Client: What stands out on this target, a bifunctional nuclease family protein, is a tryptophan set in a strand, on the face a small binder is meant to cover. Here is the target sequence: MLSQPPVLVEVELLDVAIEETTEAFVMFLKEVNGNRILPIWIGQNEGQSIKIALENFKVPRPLTHDLIKSIFLAFNAKVEKVVINGLKNSTYHARLILRQGKRLISIDARPSDAVAIAVRIGAPIFVVKEIMESSGVEPEKNQ
And here is the starting binder, a 63-residue minibinder and the first parent: MEIRIREEGNSFIATVTLPDDGVEFTYTLSRVVTTREELLARVIVVAKVREEQRRRREEEEEQ

This is the structural model for those sequences.
């Protein structure tokens, strides 16, 4: 008997913060139909790329994530969704789910890279339910 | 925890002081896409995660 597919929670990227003390970036993924927020600490380069895309900031040359988007288009590959599907040793894992014709392709990615691509393409982002339950945070009740 | 927020140009600058050891974290968020209310919620979220991470490290060190 095959295992059941995981239950996915749709999230949206709210923004990216700079944690000045550590020089890390933090991206905030909020449940579309709920109040939990999943904060993920990410690298400076990926964080800046997400911030540029989120704020629609013009750059003179394509960034790495712009190039990846162009490569997918050139190969007729559509990013159908991003799934944050693992947490191991305090490190989050993600999958880019692509469709190329009839083929469904799953690519391992850092959540930062996957989200940077999703924001540029307009692809939906999901988190496995168990991860949102264990690591998602509600701000304060009755805000 | 204590949270102090100031505005600087197109940014919010939030400083969080954790209650247990008084460690401070400073966050810069955009004022373009974030309201002050939204900022506060996000700062609370990161503070809670930082507290939990510290607690887990202390438990691992005791093993």
């Amino acid at each position: 008997m095959l295992s059941q597919p995981p239950v996915l929670v749709e999230v949206e990227l709210l923004d990216v913060a700079i944690e000045e003390t550590t020089e890390a970036f933090v991206m905030f993924l909020k449940e579309v139909n709920g109040n939990r927020i999943l904060p993920i600490w990410i690298g400076q380069n990926e964080g800046q790329s997400i911030k540029i895309a989120l704020e629609n900031f013009k750059v003179p040359r394509p960034l790495t994530h712009d190039l990846i988007k162009s490569i997918f288009l050139a190969f007729n590959a559509k990013v159908e969704k991003v799934v944050i599907n693992g947490l191991k040793n305090s490190t989050y894992h993600a999958r880019l789910i692509l469709r190329q014709g009839k083929r469904l392709i799953s690519i391992d990615a850092r959540p930062s890279d996957a989200v940077a691509i999703a924001v540029r393409i307009g692809a939906p982002i999901f988190v496995v339910k168990e991860i949102m339950e264990s690591s998602g945070v509600e701000p304060e009740k009755n805000q | 925890m204590e949270i102090r927020i100031r505005e600087e140009g197109n940014s919010f600058i939030a400083t969080v002081t954790l209650p247990d050891d008084g460690v401070e974290f400073t966050y810069t968020l955009s004022r373009v896409v974030t309201t002050r209310e939204e900022l506060l919620a996000r700062v609370i979220v990161v503070a809670k995660v930082r507290e939990e991470q510290r607690r887990r490290r202390e438990e691992e060190e005791e093993q």
How does the one sit on the other?

Consultant: The tryptophan is the target's Trp41. The binder's first helix lies over it, with Val46, Val49 and Arg50 touching it, and also reaches the target's Phe28, Ile37, Pro39 and the loop from Val137 to Pro139. The binder's third strand runs beside the target segment from Ala17 to Thr21, pairing backbone to backbone at Ile18 and Glu20. Every structure and every effect on binding discussed here is computed; none has been measured.

Client: Take the first step: threonine 28 to aspartate in the strand, with arginine 42 to lysine in the helix. What happens?

Consultant: The pair is predicted to be very harmful, so the parent stays. In the parent, Thr28 pairs with the backbone of the target's Ile18 and hydrogen-bonds to Glu20, while Arg42 packs on Leu14 and Phe28 and forms a salt bridge with Asp15. The variant has no reliable predicted placement, so its contacts can't be compared. One likely factor is that aspartate brings a negative charge close to Glu20, which is also negative. The lysine keeps its positive charge, but its share of the effect is unknown.

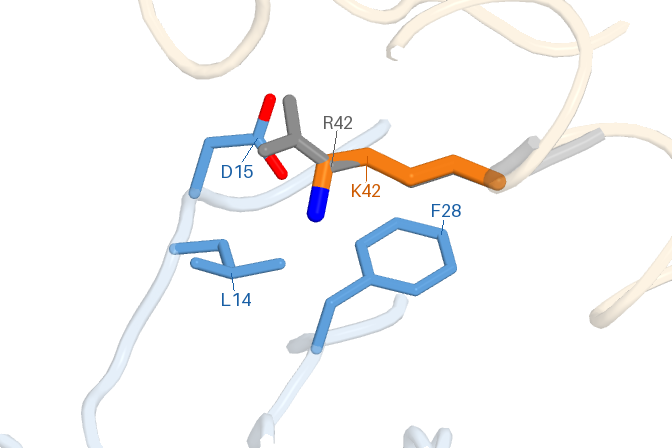
Arginine 42 to lysine, with the old side chain in gray, the new one in orange and the target's Leu14, Asp15 and Phe28 in blue; the variant is laid onto the parent's pose. In every panel, a dashed line is a polar contact in that particular model; the text counts only contacts that most of the models share.

Client: Next come four mutations at once: phenylalanine 25 to leucine in the strand, and alanine 41 to serine, isoleucine 44 to valine and valine 46 to asparagine in the helix.

Consultant: Together they are expected to hurt badly, and none is kept. Phe25 packs on the target's Glu19 and Thr21, Ala41 on Pro139, and Val46 on Phe28 and Trp41; Ile44 only grazes Glu140. The variant's pose is too uncertain to show what replaces these contacts. Asparagine 46 may be part of the problem, since it sets a polar side chain against two aromatic ones, but this step can't separate the four.

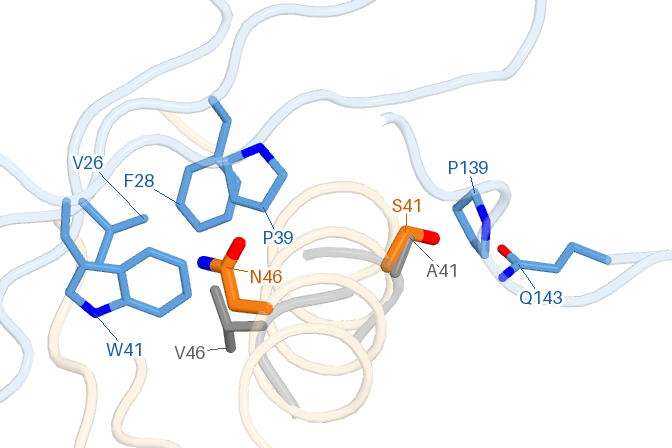
Valine 46 to asparagine and alanine 41 to serine, near the target's Phe28, Trp41 and Pro139, with the variant laid onto the parent's pose.

Client: And glutamate 24 to alanine and threonine 26 to phenylalanine in the strand, together with valine 46 to isoleucine and lysine 48 to phenylalanine in the helix?

Consultant: That combination is predicted to be very harmful too, and the parent is unchanged. Glu24 has only a light touch on the target's Thr21. Thr26 pairs with the backbone of Glu20, packs on it, and gives a backbone hydrogen bond to Thr21. Lys48 packs on Val137, and its side chain hydrogen-bonds to the backbone of Glu138 and Pro139. No trustworthy pose emerges for the variant. A phenylalanine at 48 can't make those side-chain hydrogen bonds, which may contribute; the blame remains shared.

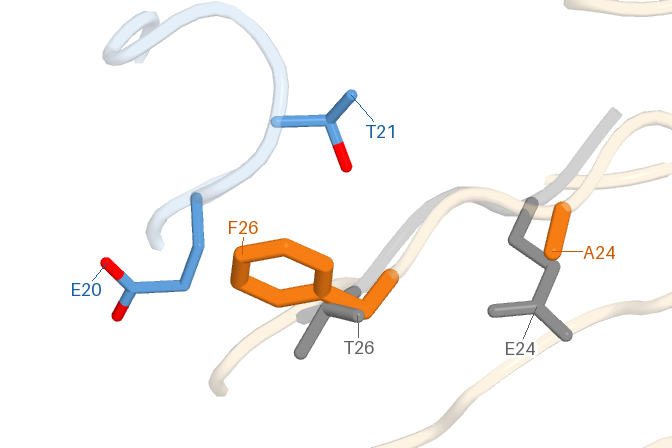
Threonine 26 to phenylalanine and glutamate 24 to alanine, beside the target's Glu20 and Thr21, with the variant laid onto the parent's pose.

Client: Now a single mutation in the helix, isoleucine 44 to lysine.

Consultant: It is predicted to be harmless, though with no gain to justify carrying it forward. Ile44 has only a slight contact with the target's Glu140, and so does the lysine. Elsewhere, Lys48 loses its hydrogen bond to the backbone of Glu138. The side chain at 44 does little in either form, which probably explains why such a large change of character matters so little.

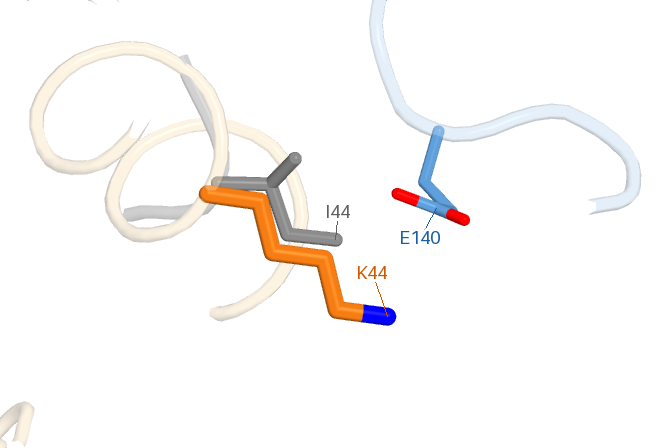
Isoleucine 44 to lysine, next to the target's Glu140.

Client: What about threonine 28 to phenylalanine in the strand, paired with valine 49 to methionine in the helix?

Consultant: This step is expected to hurt a great deal, so the parent holds. Phenylalanine 28 keeps the backbone pairing with the target's Ile18, but it packs on Glu20 where threonine hydrogen-bonded to it. Methionine 49 still packs on Trp41 and adds Pro39 and Ser135. Extra contact at 49 evidently doesn't rescue the pair. The lost hydrogen bond at 28 is a plausible cause, because phenylalanine has no polar group in its side chain, but the two mutations aren't separated.

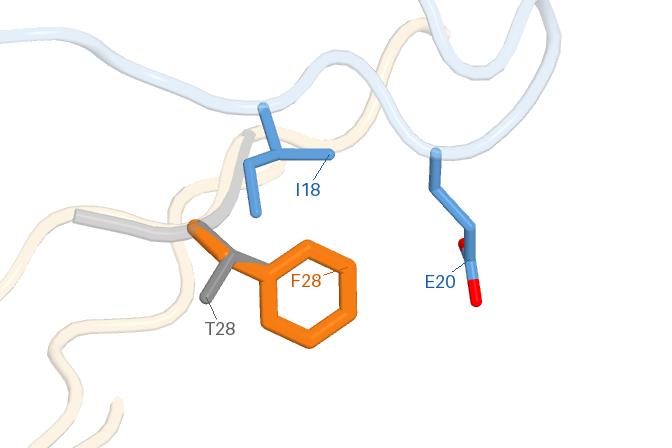
Threonine 28 to phenylalanine, beside the target's Ile18 and Glu20.

Client: Then tyrosine 27 to aspartate in the strand and valine 45 to threonine in the helix.

Consultant: Very harmful, according to the prediction, and neither is adopted. Tyr27 packs on the target's Glu19 and hydrogen-bonds to it; aspartate 27 holds no lasting contact. Val45 packs on Ile37, Pro39, Val137 and Pro139, of which threonine keeps only Pro139. The whole binder also shifts to a different pose. Repulsion between aspartate and Glu19, both negative, may be involved, though the effect belongs to the pair.

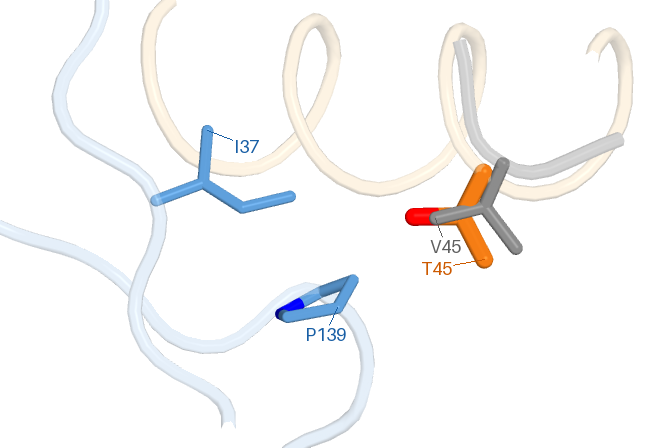
Valine 45 to threonine, near the target's Ile37 and Pro139, with the old binder laid onto the new pose.

Client: Phenylalanine 25 to leucine comes back, this time alone.

Consultant: Alone, it is predicted to be harmless, and the parent stays as it is. Leucine loses the packing on the target's Glu19 and keeps only a faint touch on Thr21, while Thr26 loses its backbone hydrogen bond to Thr21. The contacts don't explain why these losses cost so little. The result does suggest that the earlier four-mutation failure needs more than this leucine to account for it.

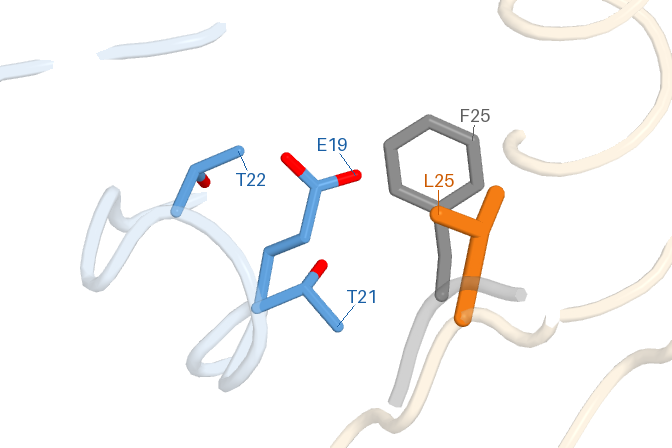
Phenylalanine 25 to leucine, near the target's Glu19, Thr21 and Thr22.

Client: Consider glutamate 24 to glutamine in the strand with arginine 50 to threonine in the helix.

Consultant: The two are expected to hurt severely, leaving the parent in place. Glu24 has little contact to lose. Arg50 has more: a salt bridge with the target's Glu19 and packing on Trp41. The variant's placement is unreliable, so its own contacts are unknown. Threonine is short and uncharged and can't replace that salt bridge, which is a likely contributor, though not an isolated one.

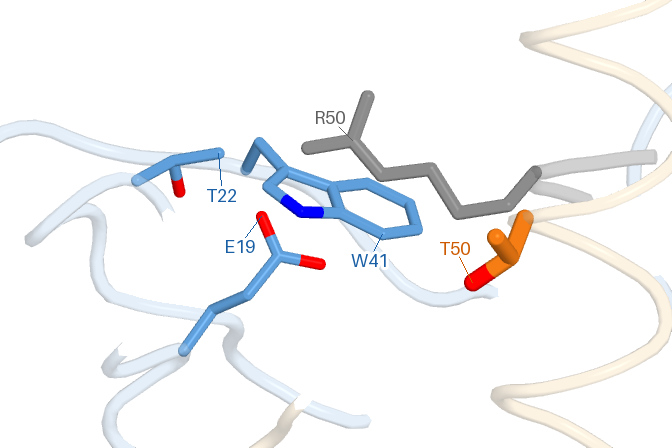
Arginine 50 to threonine, near the target's Glu19, Thr22 and Trp41, with the variant laid onto the parent's pose.

Client: Valine 46 to tyrosine, by itself, in the helix?

Consultant: A very harmful mutation, by the prediction, and here nothing else shares the blame. Valine 46 packs on the target's Phe28 and Trp41. With tyrosine there, no dependable pose is found. Tyrosine is much larger than valine, so a lack of room is the likely reason. The parent keeps its valine.

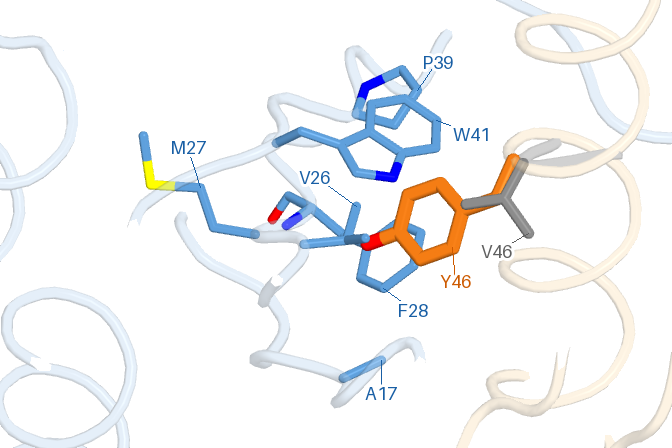
Valine 46 to tyrosine, among target residues including Phe28, Pro39 and Trp41, with the variant laid onto the parent's pose.

Client: The same position again, valine 46 to aspartate.

Consultant: This single mutation is also predicted to do great harm, and the parent remains. The binder moves to a different pose, in which aspartate 46 has no stable contact with the target. The contacts with Phe28 and Trp41 are gone. A charged side chain is probably a poor match for those two aromatic residues.

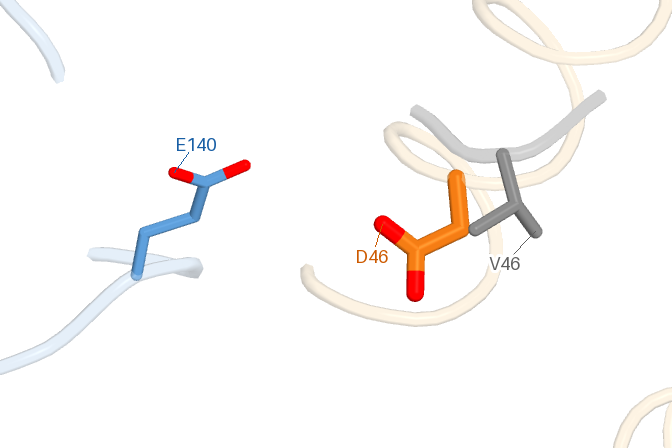
Valine 46 to aspartate, with the target's Glu140 drawn and the old binder laid onto the new pose.

Client: Four more together: threonine 26 to tyrosine and leucine 29 to histidine in the strand, arginine 42 to phenylalanine and lysine 48 to valine in the helix.

Consultant: The set is expected to be very damaging, and the parent is kept. It alters the strand beside the target's Glu20 and Thr21, the leucine that packs on Ala17, the arginine that bridges to Asp15, and the lysine that bonds to the backbone of Glu138 and Pro139. Without a reliable pose, the harm can't be divided among them. Valine 48 can't make the lysine's side-chain hydrogen bonds, which may be one part of it.

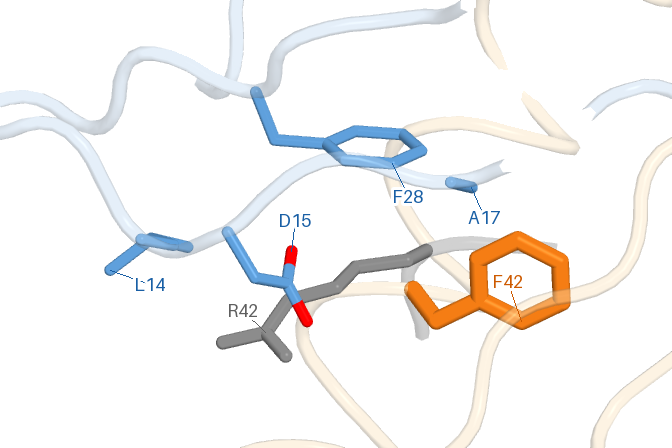
Arginine 42 to phenylalanine, near the target's Leu14, Asp15, Ala17 and Phe28, with the variant laid onto the parent's pose.

Client: Tyrosine 27 to phenylalanine in the strand, with glutamine 53 to isoleucine in the helix?

Consultant: Harmful again in the prediction, clearly but less drastically, so the parent stands. Phenylalanine 27 still packs on the target's Glu19 but loses the hydrogen bond, as expected without tyrosine's hydroxyl. Residue 53 has no steady contact before or after. Val32 gains contact with Glu55 and Val33 with Leu54, while Phe25 loses Thr21 and Thr26 loses its backbone hydrogen bond there. The missing hydroxyl is a reasonable suspect, not a proven one.

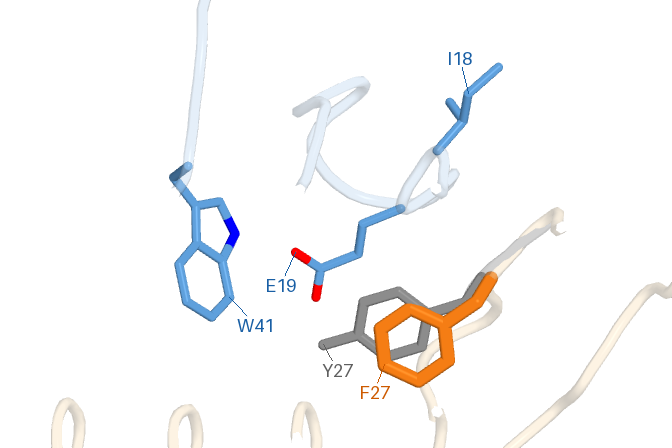
Tyrosine 27 to phenylalanine, near the target's Ile18, Glu19 and Trp41.

Client: Next, threonine 26 to isoleucine in the strand and arginine 42 to leucine in the helix.

Consultant: This pair is predicted to be helpful, and the variant becomes the new parent. Isoleucine 26 keeps every contact threonine had: the pairing and packing with the target's Glu20 and the backbone hydrogen bond to Thr21. Leucine 42 gives up Leu14 and the salt bridge with Asp15, keeps Phe28 and adds Ile37. An apolar side chain plausibly suits those last two residues, but the credit belongs to both mutations.

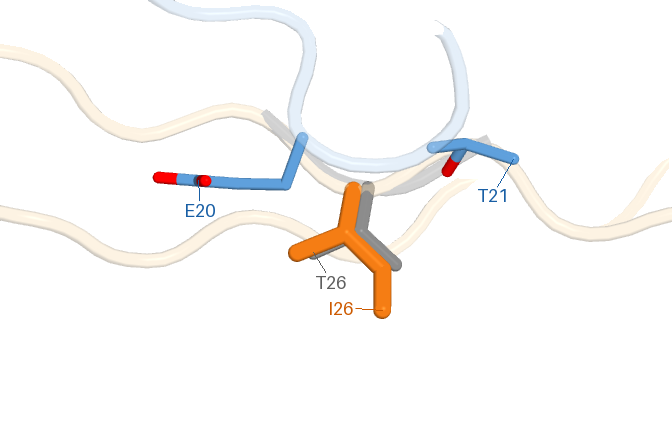
Threonine 26 to isoleucine, beside the target's Glu20 and Thr21.

Client: From that parent, leucine 42 to tyrosine and lysine 48 to methionine, both in the helix.

Consultant: Expect these to hurt badly; the parent with isoleucine 26 and leucine 42 is retained. There, Leu42 packs on the target's Phe28 and Ile37, and Lys48 packs on Val137 and hydrogen-bonds to the backbone of Glu138, Pro139 and Lys141. The variant has no pose to rely on. Methionine can't make the lysine's hydrogen bonds, a possible reason, but tyrosine 42 may matter as much.

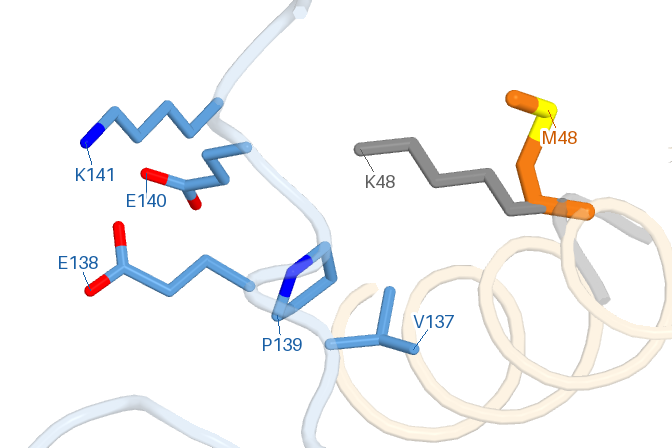
Lysine 48 to methionine, near the target loop from Val137 to Lys141, with the variant laid onto the parent's pose.

Client: Leucine 42 to methionine, alone?

Consultant: Helpful, the prediction says, and as the only change it earns the credit. It is carried into a new parent. Methionine keeps the packing on the target's Phe28, gives up Ile37, and gains Leu14 and Asp15. Its longer, unbranched side chain is still apolar, which may let it suit this patch better than leucine.

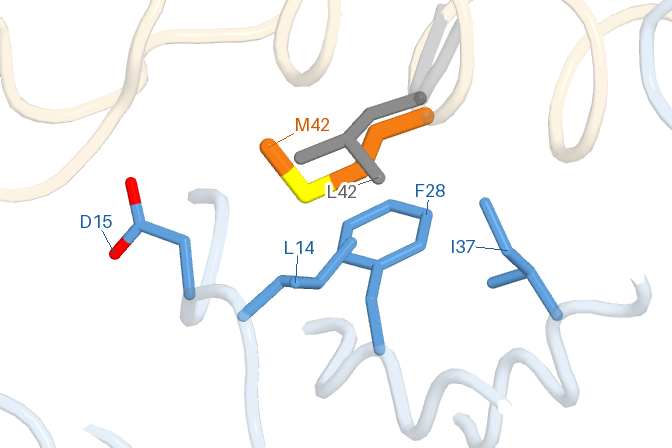
Leucine 42 to methionine, among the target's Leu14, Asp15, Phe28 and Ile37.

Client: Now isoleucine 26 to lysine and serine 30 to aspartate in the strand, with alanine 41 to leucine and arginine 50 to lysine in the helix.

Consultant: The group is predicted to be very harmful and is dropped. Lysine 26 still pairs with the target's Glu20 but loses the backbone hydrogen bond to Thr21. Aspartate 30 loses serine's hydrogen bonds to Asp15 and Glu55 and packs on Lys51. Leucine 41 keeps Pro139 and adds Glu140; lysine 50 keeps the salt bridge with Glu19 but not the packing on Trp41. Nearby, Glu24 and Phe25 let go as well. Aspartate's negative charge near Asp15 and Glu55 is one probable strain among several changes.

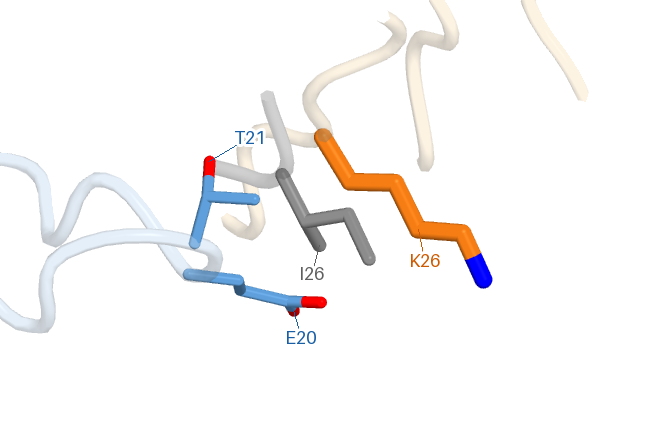
Isoleucine 26 to lysine, beside the target's Glu20 and Thr21.

Client: Threonine 28 to asparagine in the strand, plus arginine 50 to leucine in the helix?

Consultant: Both together are expected to hurt greatly, and the parent doesn't change. Asparagine 28 loses the pairing with the target's Ile18 and the hydrogen bond to Glu20, leaving a marginal touch on Lys51. Leucine 50 loses the salt bridge with Glu19 and most of its hold on Trp41. Tyr27 gains Ala17, but three contacts with Thr21 vanish, from Glu24, Phe25 and Ile26. Leucine has no charge to offer Glu19, which probably counts against it, though asparagine 28 is equally implicated.

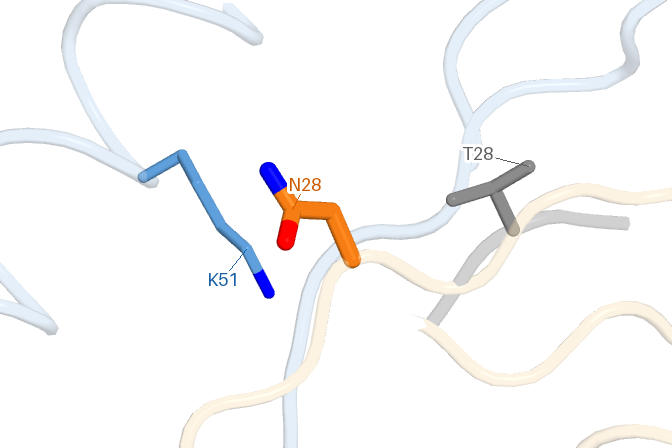
Threonine 28 to asparagine, near the target's Lys51, with the old binder laid onto the new pose.

Client: Then isoleucine 26 to valine in the strand, with valine 46 to alanine, glutamate 52 to alanine and glutamate 58 to arginine in the helix.

Consultant: The four are predicted to be helpful as a set, and all pass into the new parent. Valine 26 keeps the pairing and packing with the target's Glu20 and the backbone hydrogen bond to Thr21. Alanine 46, though smaller, still packs on Phe28 and Trp41. Residues 52 and 58 have no steady contact in either version, and Glu24 loses a backbone hydrogen bond to Thr21. Nothing in these contacts accounts for the gain, so no single mutation can claim it.

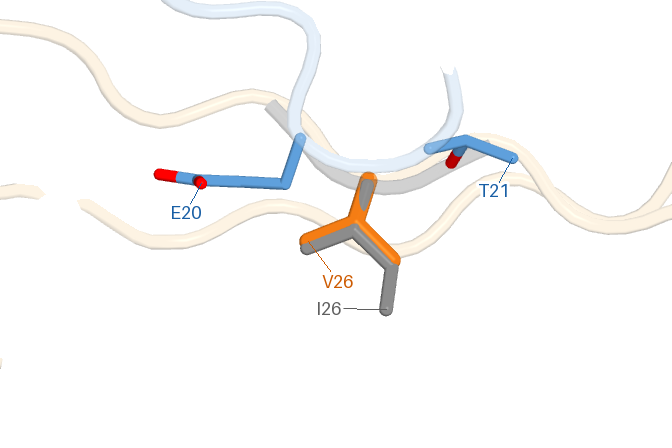
Isoleucine 26 to valine, beside the target's Glu20 and Thr21.

Client: And phenylalanine 25 to tyrosine and serine 30 to asparagine in the strand, with arginine 50 to aspartate and arginine 55 to alanine in the helix?

Consultant: Very harmful as a group, by the prediction, so the parent survives intact. Residues 25, 30 and 50 all lose their steady contacts with the target, while 55 had none to lose. Val26 drops its backbone hydrogen bond to Thr21, Tyr27 its hydrogen bond to Glu19, and Val33 its packing on Asp15. Aspartate 50 reverses the charge that faced Glu19, a likely source of repulsion, but the other mutations can't be cleared.

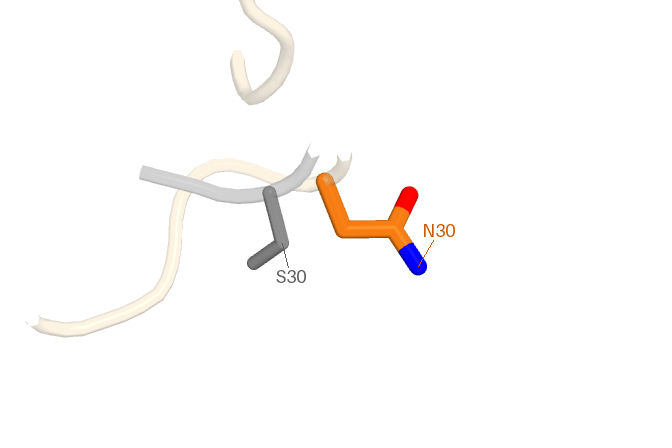
Serine 30 to asparagine, with the old binder laid onto the new pose and no target residue close enough to be drawn.

Client: Which design is the overall best, then?

Consultant: The last parent, which is predicted to bind far better than the start. It carries valine 26, methionine 42, alanine 46, alanine 52 and arginine 58. Its sequence is: MEIRIREEGNSFIATVTLPDDGVEFVYTLSRVVTTREELLAMVIVAAKVREAQRRRRREEEEQ

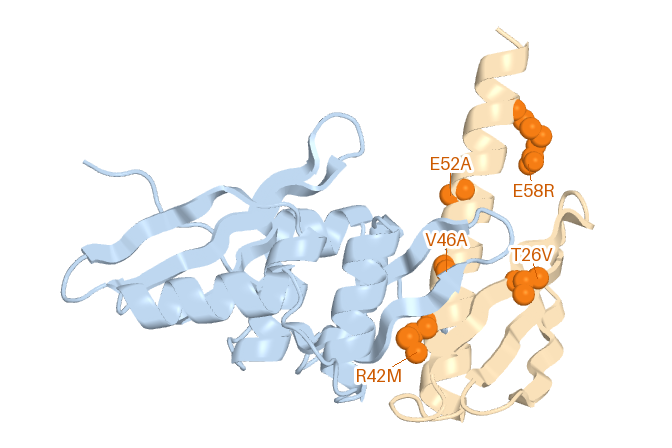
The whole final complex, with the target in pale blue, the binder in pale orange and the side chains that differ from the start as orange spheres.

Client: So what does this target want from a binder?

Consultant: The predictions favor a strand that pairs with the target's Ile18 and Glu20, and a helix that covers Phe28, Trp41 and the loop near Pro139.

In the strand, position 26 favors a compact, branched apolar residue: isoleucine and valine both arrive in helpful groups, while phenylalanine, tyrosine and lysine appear only in harmful ones. Threonine 28, tyrosine 27 and serine 30 are best left alone, since every replacement tried there belongs to a harmful group. Their hydrogen bonds to Glu20, Glu19 and Glu55 are a sensible thing to protect.

In the helix, position 42 favors a flexible apolar side chain. Methionine over leucine is the clearest gain, because it is tested alone. Position 46 needs something small and apolar: tyrosine and aspartate each fail there unaided, while alanine sits in a helpful set. Arginine 50 is worth keeping for its charge toward Glu19 and its packing on Trp41, and lysine 48 for its hydrogen bonds to the loop backbone, although their replacements were never tested singly. Valine 45 has broad apolar contact, and its one replacement, threonine, came in a harmful pair.

There is freedom at the margins: leucine at 25 and lysine at 44 are each predicted to be harmless alone. What to avoid is negative charge facing Glu19, Glu20 or Asp15, and bulk or charge against Phe28 and Trp41. More contact isn't a goal in itself, since some losses cost nothing and some gains come with harm.